# Mutating a nanobody against a bacterial DUF1788 protein

The binder covers a mixed surface on its target, a bacterial DUF1788 domain-containing protein. A strand offers backbone hydrogen bonds, while the surrounding helices and loops present a hydrophobic patch, two tyrosines and several acidic side chains.

Target sequence: MSDSLSERLAEVLPRITSEAFLSSQGIGNEIACYIFDYPASKELRVREHIEVLLENFSRYHKDKSVLHLDLLDVVVTYLKKRGLFDKTLKMESTKGGAAVLRALKGPLSAEKLRDFIATEYEPTNYDLLLLSGVGSVWPMLRAHSLLNCLHTVVEKTPLVMFYPGSFDGTTLRLFGRITTASRPGTKHYYRAFILVPRGNQP

Starting nanobody: DVQLVESGGGVVQPGGSLRLSCVASGYSVSRFVTGWYRQAPGKEREKVAHITIKGRTDYADSAKGRFTISRDESKNTVYLQMNSLRPEDTAAYYCRARDGLYNKDYWGQGTLVTVSS

Predicted structure:
């Protein structure tokens, strides 16, 4: 059984359009987060496939409501609505990226971005949430921190995250190296699952 | 290419009824989450109601029990039936359609509702 990226990508649509997937619910108040990990060097290939997925939903799965959030687009929209976008561009050009990161620590907290997502995009209106752009927003926004906040505004909507790195079922490694180190005993308000396992799947 | 045209606003006495229409072109109303928003003078725009692709409806607390959102796919139209109108319902009412796949919002130009004696 090959675990090539192309074969794994081809399995995404059948999995996320099945009624079993779309009607499944976790136990308790945790959200179910399904991770599609991929080598960061293949980012353009995955972005192309995401566009194929969106077109397939638009043309062939019109009865399924899907919200696709590219995290960079979300951050830009948020900063514009807060009146911070132009200031951020000026700060980057005059003081560099490190100054931008320090200045955005407060405004881009996971909690504030969660509240913005709830108000702006209303994810509970949809059957499925697709997240992309994780690499594009690092380190301004860490996907793990956002996922841990989202449970209060996503409720039971299944969530698929396209992740440039690796996920072994327990640990996320951004770009294959940067761990989302959680302190031992840190409570997680999401369960992470492998969307398309490498190798055989029943 | 996508356009939303609202109609049905007007002046009505308290306790009266109005039916707002949002006629869509350039897409099918069953493909987007569609809703009604309103903005009174000096106030922020607020959601009134929405209807999802599968037909699930949701209402702001101020609208529950008095307003009904519905959809007629054959006319490519979303309606807001407003009953038991009160002066505080006076506002410009806007239709919004959201394409969650491509993250695009479409707004109509609005229709004015005035509730006064």
């Amino acid at each position: 059984m090959s675990d090539s990226l192309s074969e794994r990508l081809a399995e995404v649509l059948p999995r996320i359009t099945s009624e079993a997937f779309l009607s499944s619910q976790g136990i308790g108040n945790e959200i179910a987060c399904y991770i599609f990990d991929y080598p960061a060097s293949k980012e353009l290939r995955v972005r192309e496939h995401i566009e194929v997925l969106l077109e397939n939903f638009s043309r062939y799965h019109k009865d399924k409501s899907v919200l696709h959030l590219d995290l960079l687009d979300v951050v830009v929209t948020y900063l514009k609505k807060r009146g911070l976008f132009d200031k951020t561009l000026k700060m980057e050009s005059t003081k560099g990226g490190a100054a931008v990161l320090r200045a955005l620590k407060g405004p881009l907290s996971a909690e504030k971005l969660r509240d913005f997502i709830a108000t702006e995009y209303e994810p509970t209106n949809y059957d499925l949430l697709l997240l992309s752009g994780v690499g594009s927003v690092w380190p301004m926004l860490r996907a793990h921190s956002l996922l841990n906040c989202l449970h209060t505004v996503v409720e039971k909507t299944p969530l698929v995250m396209f992740y440039p790195g690796s996920f072994d079922g327990t640990t996320l490694r951004l770009f294959g190296r940067i761990t989302t180190a959680s302190r031992p005993g840190t409570k997680h308000y999401y369960r992470a699952f492998i969307l398309v396992p490498r190798g055989n799947q029943p | 290419d996508v356009q939303l045209v609202e109609s049905g606003g007007g002046v009505v006495q308290p306790g009266g009824s109005l039916r707002l229409s949002c006629v869509a072109s350039g897409y099918s109303v069953s493909r987007f989450v569609t809703g009604w928003y309103r903005q009174a003078p000096g106030k922020e725009r607020e959601k009134v109601a929405h209807i999802t692709i599968k037909g699930r409806t949701d209402y702001a607390d101020s609208a529950k029990g008095r307003f009904t959102i519905s959809r007629d796919e054959s006319k490519n139209t979303v309606y807001l039936q407003m009953n038991s109108l009160r002066p505080e319902d006076t506002a410009a009412y806007y239709c919004r359609a959201r394409d969650g796949l491509y993250n695009k919002d479409y707004w109509g130009q609005g229709t004015l509702v005035t509730v006064s004696s």

The interfaces are computer models, and all effects on binding are predicted from them rather than measured. Numbering is sequential along each chain and follows no antibody scheme. Each mutant is built from the baseline, the best binder so far.

## 1. Lys54Arg + Arg56His

In this binder, Lys54Arg + Arg56His is predicted to reduce binding. In CDR2, Arg54 keeps the lysine's salt bridge to target Asp127 and adds one to Glu19. However, His56 loses the arginine's hydrogen bond to the target's Thr124 backbone, and binder Thr52 leaves target Asn125. These losses may outweigh the gains, which include new framework hydrogen bonds.

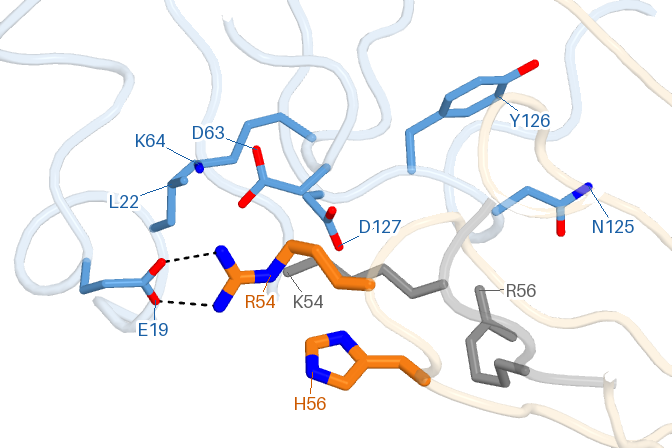
Lys54Arg + Arg56His near target Glu19 and Asp127, with old side chains gray, new ones orange and target residues blue. Dashes in these pictures mark polar contacts in a single prediction; some don't hold up in repeat predictions, and the text doesn't count them.

## 2. Arg98Glu + Leu101Trp

Compared with the baseline, Arg98Glu + Leu101Trp is predicted to reduce affinity sharply. In CDR3, Arg98 originally rests on target Tyr121, and Leu101 nestles among target Leu54, Phe57, Ser58 and Val66. The mutant cannot be placed reliably. Tryptophan may be too large, or glutamate may be repelled by nearby acids.

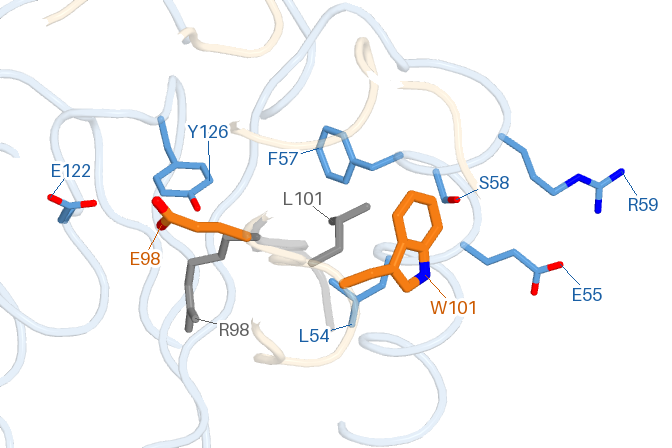
Arg98Glu + Leu101Trp laid onto the baseline pose, near target Leu54, Phe57 and Glu122.

## 3. Ile53Val + Asp105Val

With Ile53Val + Asp105Val, the complex is expected to form more readily. Val53 touches target Ser65 as isoleucine does. Val105 makes no lasting contact but removes a negative charge beside target Glu120, whose backbone gains a hydrogen bond from binder Arg98. Relief of repulsion is a plausible cause, though neither mutation is tested alone. Both enter the baseline.

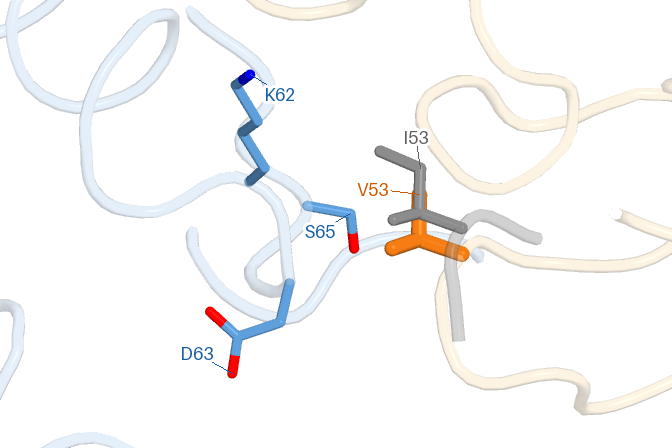
Ile53Val beside target Lys62, Asp63 and Ser65.

## 4. His50Gln + Val53Tyr

Under His50Gln + Val53Tyr, the modelled interface is about as strong as before. Tyr53 reaches beyond target Ser65 to hydrogen-bond with the backbone of Lys62, Asp63 and Lys64. Binder position 50 switches its hydrogen bond from target Asn125 to Glu122, while binder Arg56 and Asn103 lose theirs to the target backbone. Gains and losses seem to cancel, and the baseline stays.

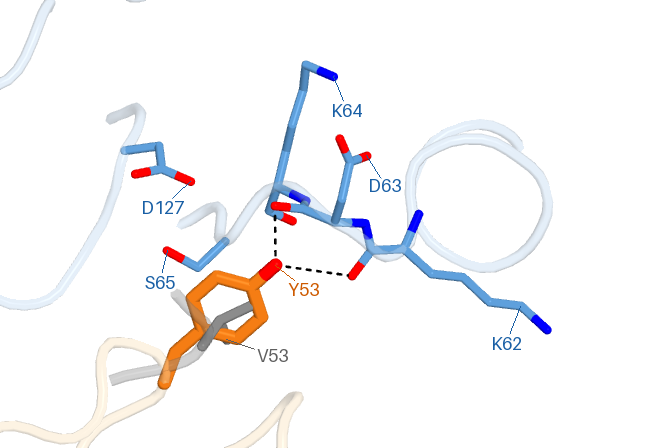
Val53Tyr beside target Lys62, Asp63, Lys64 and Ser65.

## 5. His50Thr + Arg98His

After His50Thr + Arg98His, the nanobody is predicted to bind more tightly. Thr50 gives up the hydrogen bond to target Asn125. His98 loses the arginine's bonds to target Glu120, but lies against both Tyr121 and Tyr126 and hydrogen-bonds to the latter. Binder Arg96 takes over the Glu120 backbone contact. A compact polar ring may suit these tyrosines well. Both mutations are carried forward.

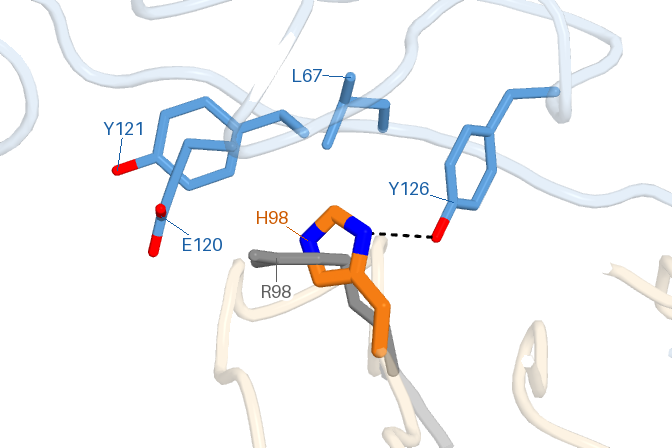
Arg98His near target Glu120, Tyr121 and Tyr126.

## 6. Arg56Lys + Leu101Gly

Built from this baseline, Arg56Lys + Leu101Gly is computed to be the weaker binder. Lys56 drops the hydrogen bond to target Thr124. Gly101 still pairs with the backbone of target Val66, but has no side chain to cover Leu54 and Phe57. Either loss could account for the decline.

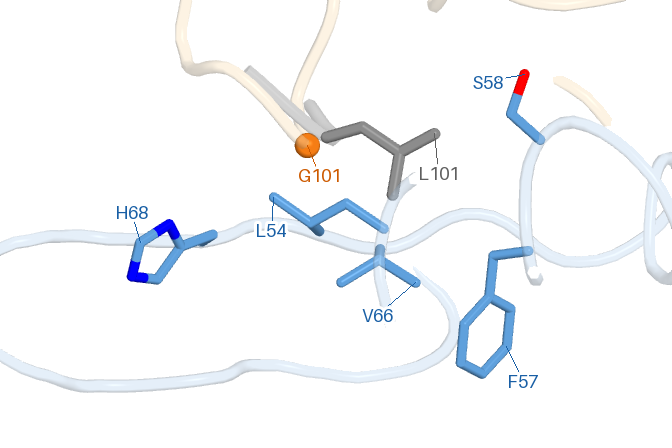
Leu101Gly facing target Leu54, Phe57, Ser58 and Val66.

## 7. Thr50Phe + Gly100Phe

Thr50Phe + Gly100Phe greatly reduces predicted binding. In the baseline, Thr50 only grazes the target, while Gly100 forms a backbone hydrogen bond with target His68. Such a close approach may leave no room for a ring, but the mutant's placement is uncertain and either phenylalanine could be responsible.

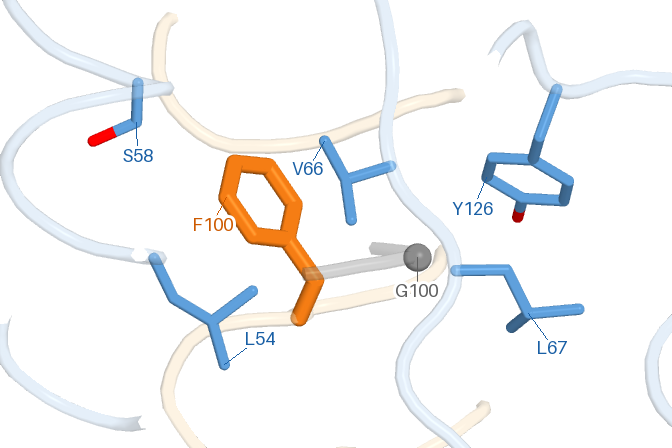
Gly100Phe near target Val66, Leu67 and Tyr126.

## 8. Arg31Lys + Val33Leu

Relative to the baseline, Arg31Lys + Val33Leu is predicted to lower affinity. In CDR1, Lys31 loses the arginine's packing against target Lys62 and only brushes Ser58. Leu33 retains contact with target Asn125 and Tyr126, but binder His98 loses its backbone hydrogen bond to Tyr126, perhaps disturbed by the larger leucine.

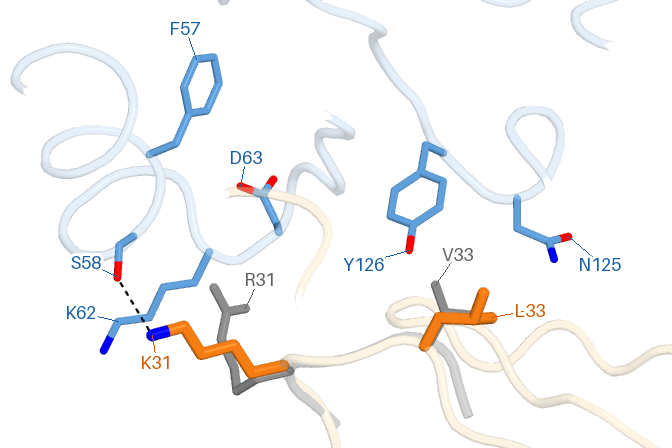
Arg31Lys + Val33Leu near target Ser58, Lys62, Asn125 and Tyr126.

## 9. Thr52Val + Tyr102Arg

If the binder takes Thr52Val + Tyr102Arg, its complex is expected to form more readily. Val52 sits against target Asn125 just as threonine does. Arg102 trades the tyrosine's packing on target Leu54 for a glancing contact with Glu55, and binder Arg31 gains a hydrogen bond to the target's Ser58 backbone. Charge attraction may help, but the contacts do not clearly explain the gain. Both mutations join the baseline.

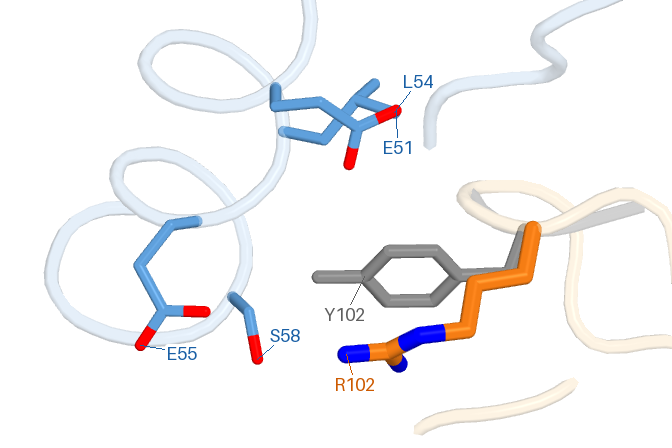
Tyr102Arg near target Glu51, Leu54 and Glu55.

## 10. Thr50Leu + Gly100Leu

Under Thr50Leu + Gly100Leu, the predicted interface becomes far weaker, and no dependable pose emerges. As in mutant 7, both positions grow. Crowding where binder Gly100 meets the target strand is plausible, but so is crowding at position 50, near target Glu122 and Asn125.

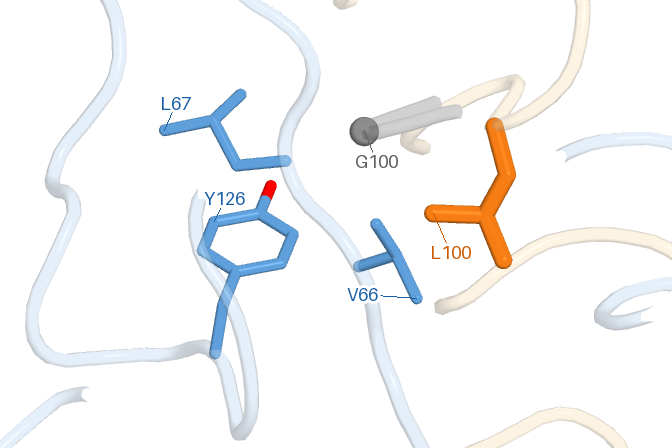
Gly100Leu beside target Val66, Leu67 and Tyr126.

## 11. Arg56Lys + Gly100Glu

After Arg56Lys + Gly100Glu, the nanobody is expected to bind much more loosely. Both original residues hydrogen-bond to the target backbone, and the new contacts are uncertain. Lys56 accompanies a smaller decline in mutant 6, which points toward Glu100, perhaps because it forces a charge into a tight space.

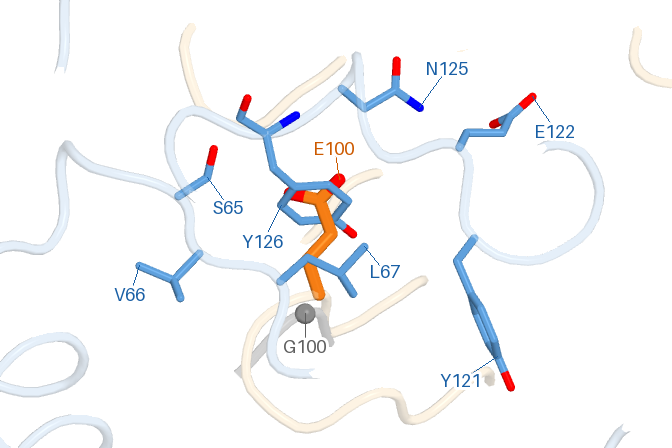
Gly100Glu laid onto the baseline pose, near target Val66, Leu67 and Tyr126.

## 12. Gly100Leu + Leu101Val

The Gly100Leu + Leu101Val mutant is predicted to be by far the weaker binder. It alters both residues that pair with the target strand, and its pose is unresolved. Leu100 may obstruct that pairing, while the shorter Val101 may underfill the hydrophobic patch.

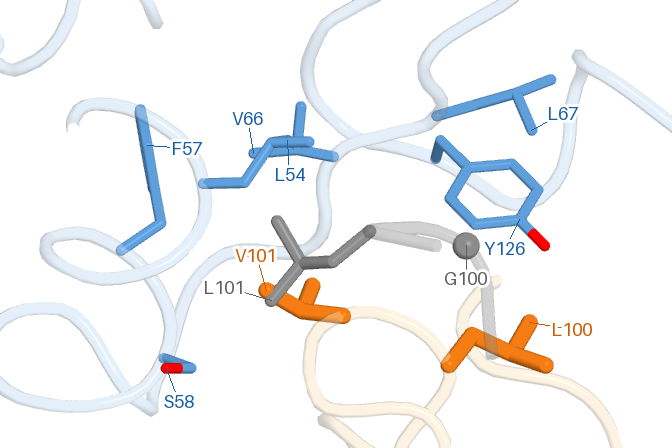
Gly100Leu + Leu101Val near target Leu54, Phe57, Val66 and Leu67.

## 13. Lys54His + Gly100Gln

In this binder, Lys54His + Gly100Gln cuts computed binding severely and leaves no trustworthy pose. Histidine, being mostly neutral, would probably lose the lysine's salt bridge to target Asp127. Gln100 again adds a side chain where the two backbones meet.

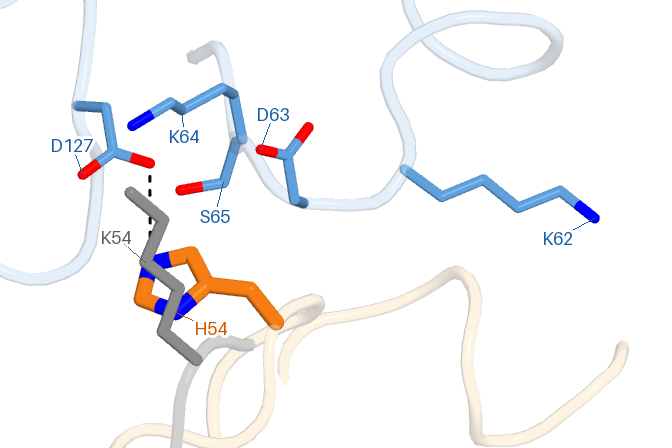
Lys54His near target Asp63, Lys64 and Asp127.

## 14. Arg31Leu + Arg96Lys

Arg31Leu + Arg96Lys is predicted to roughly preserve affinity. Leu31 loses the hydrogen bonds to target Ser58, but still leans on Lys62 without bringing a like charge. Lys96 keeps the bond to the target's Glu120 backbone and adds a salt bridge to Glu122. Despite further contacts from CDR3, the exchange appears even, so the baseline stays.

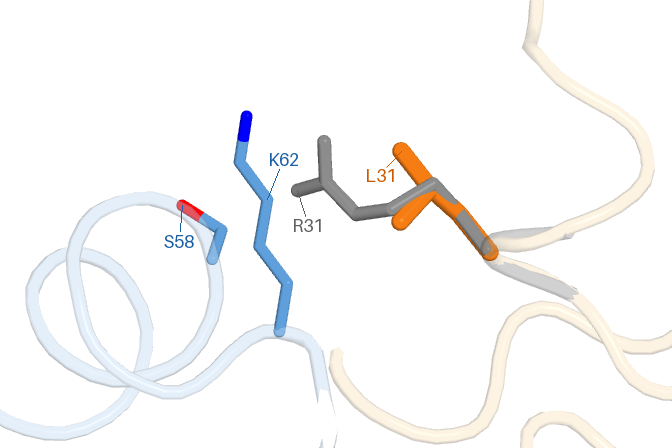
Arg31Leu beside target Ser58 and Lys62.

## 15. Val52Ala + Leu101Ala

With Val52Ala + Leu101Ala, the complex is expected to form less readily. Ala52 scarcely reaches target Asn125. Ala101 keeps the backbone bond to target Val66, but of the leucine's four packing partners retains only Leu54. Both truncations probably bury less surface.

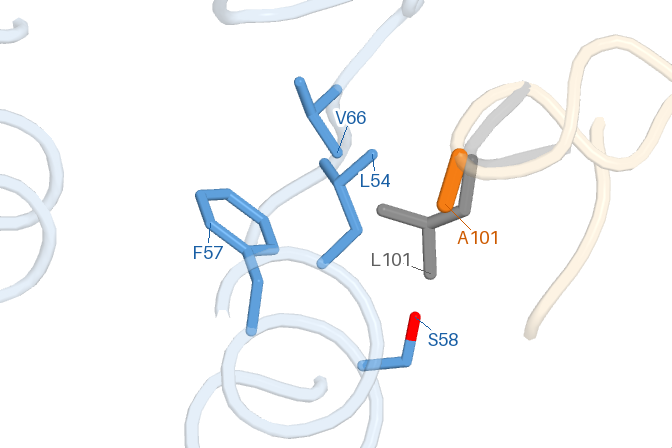
Leu101Ala facing target Leu54, Phe57, Ser58 and Val66.

## 16. Arg31Gln + Asn103Phe

Under Arg31Gln + Asn103Phe, the modelled interface becomes much weaker. Phe103 extends its packing beyond target Tyr121 to Leu69, Asp73 and Val74. However, Gln31 loses the hydrogen bonds to target Ser58, and binder His98 loses its backbone bond to target Tyr126. The contacts do not fully explain so large a drop.

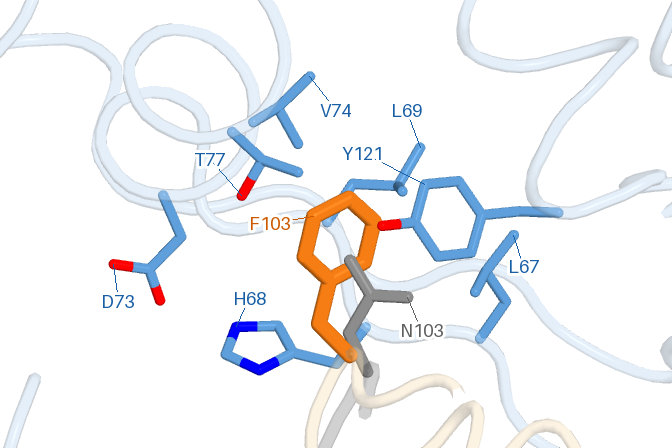
Asn103Phe near target Leu69, Asp73, Val74 and Tyr121.

## What the target asks of a binder

The best design is mutant 9, which carries Ile53Val + Asp105Val + His50Thr + Arg98His + Thr52Val + Tyr102Arg. It is predicted to bind far better than the starting nanobody, and its interface is modelled with confidence.

Final sequence: DVQLVESGGGVVQPGGSLRLSCVASGYSVSRFVTGWYRQAPGKEREKVATIVVKGRTDYADSAKGRFTISRDESKNTVYLQMNSLRPEDTAAYYCRAHDGLRNKVYWGQGTLVTVSS

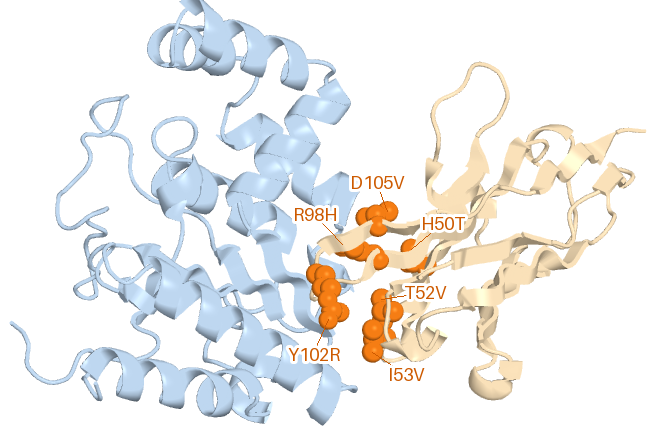
The final complex, with the target pale blue, the binder pale orange and mutated side chains as orange spheres.

The predictions favor a CDR3 that pairs with the target strand at Val66 and His68, using glycine at binder position 100 and leucine at 101 to cover the hydrophobic patch. They also favor histidine at 98, introduced with Thr50, against target Tyr121 and Tyr126. Around this core, binder Arg56 reaches the target's Thr124 backbone, binder Lys47 and Lys54 pair with target Glu122 and Asp127, and valines at binder positions 33, 52 and 53 supply compact packing.

Because the mutations come in pairs, each preference remains an inference. With that caution, the predictions favor avoiding a sizeable side chain at 100, a smaller or much larger one at 101, replacement of Arg56, and negative charge near target Glu120.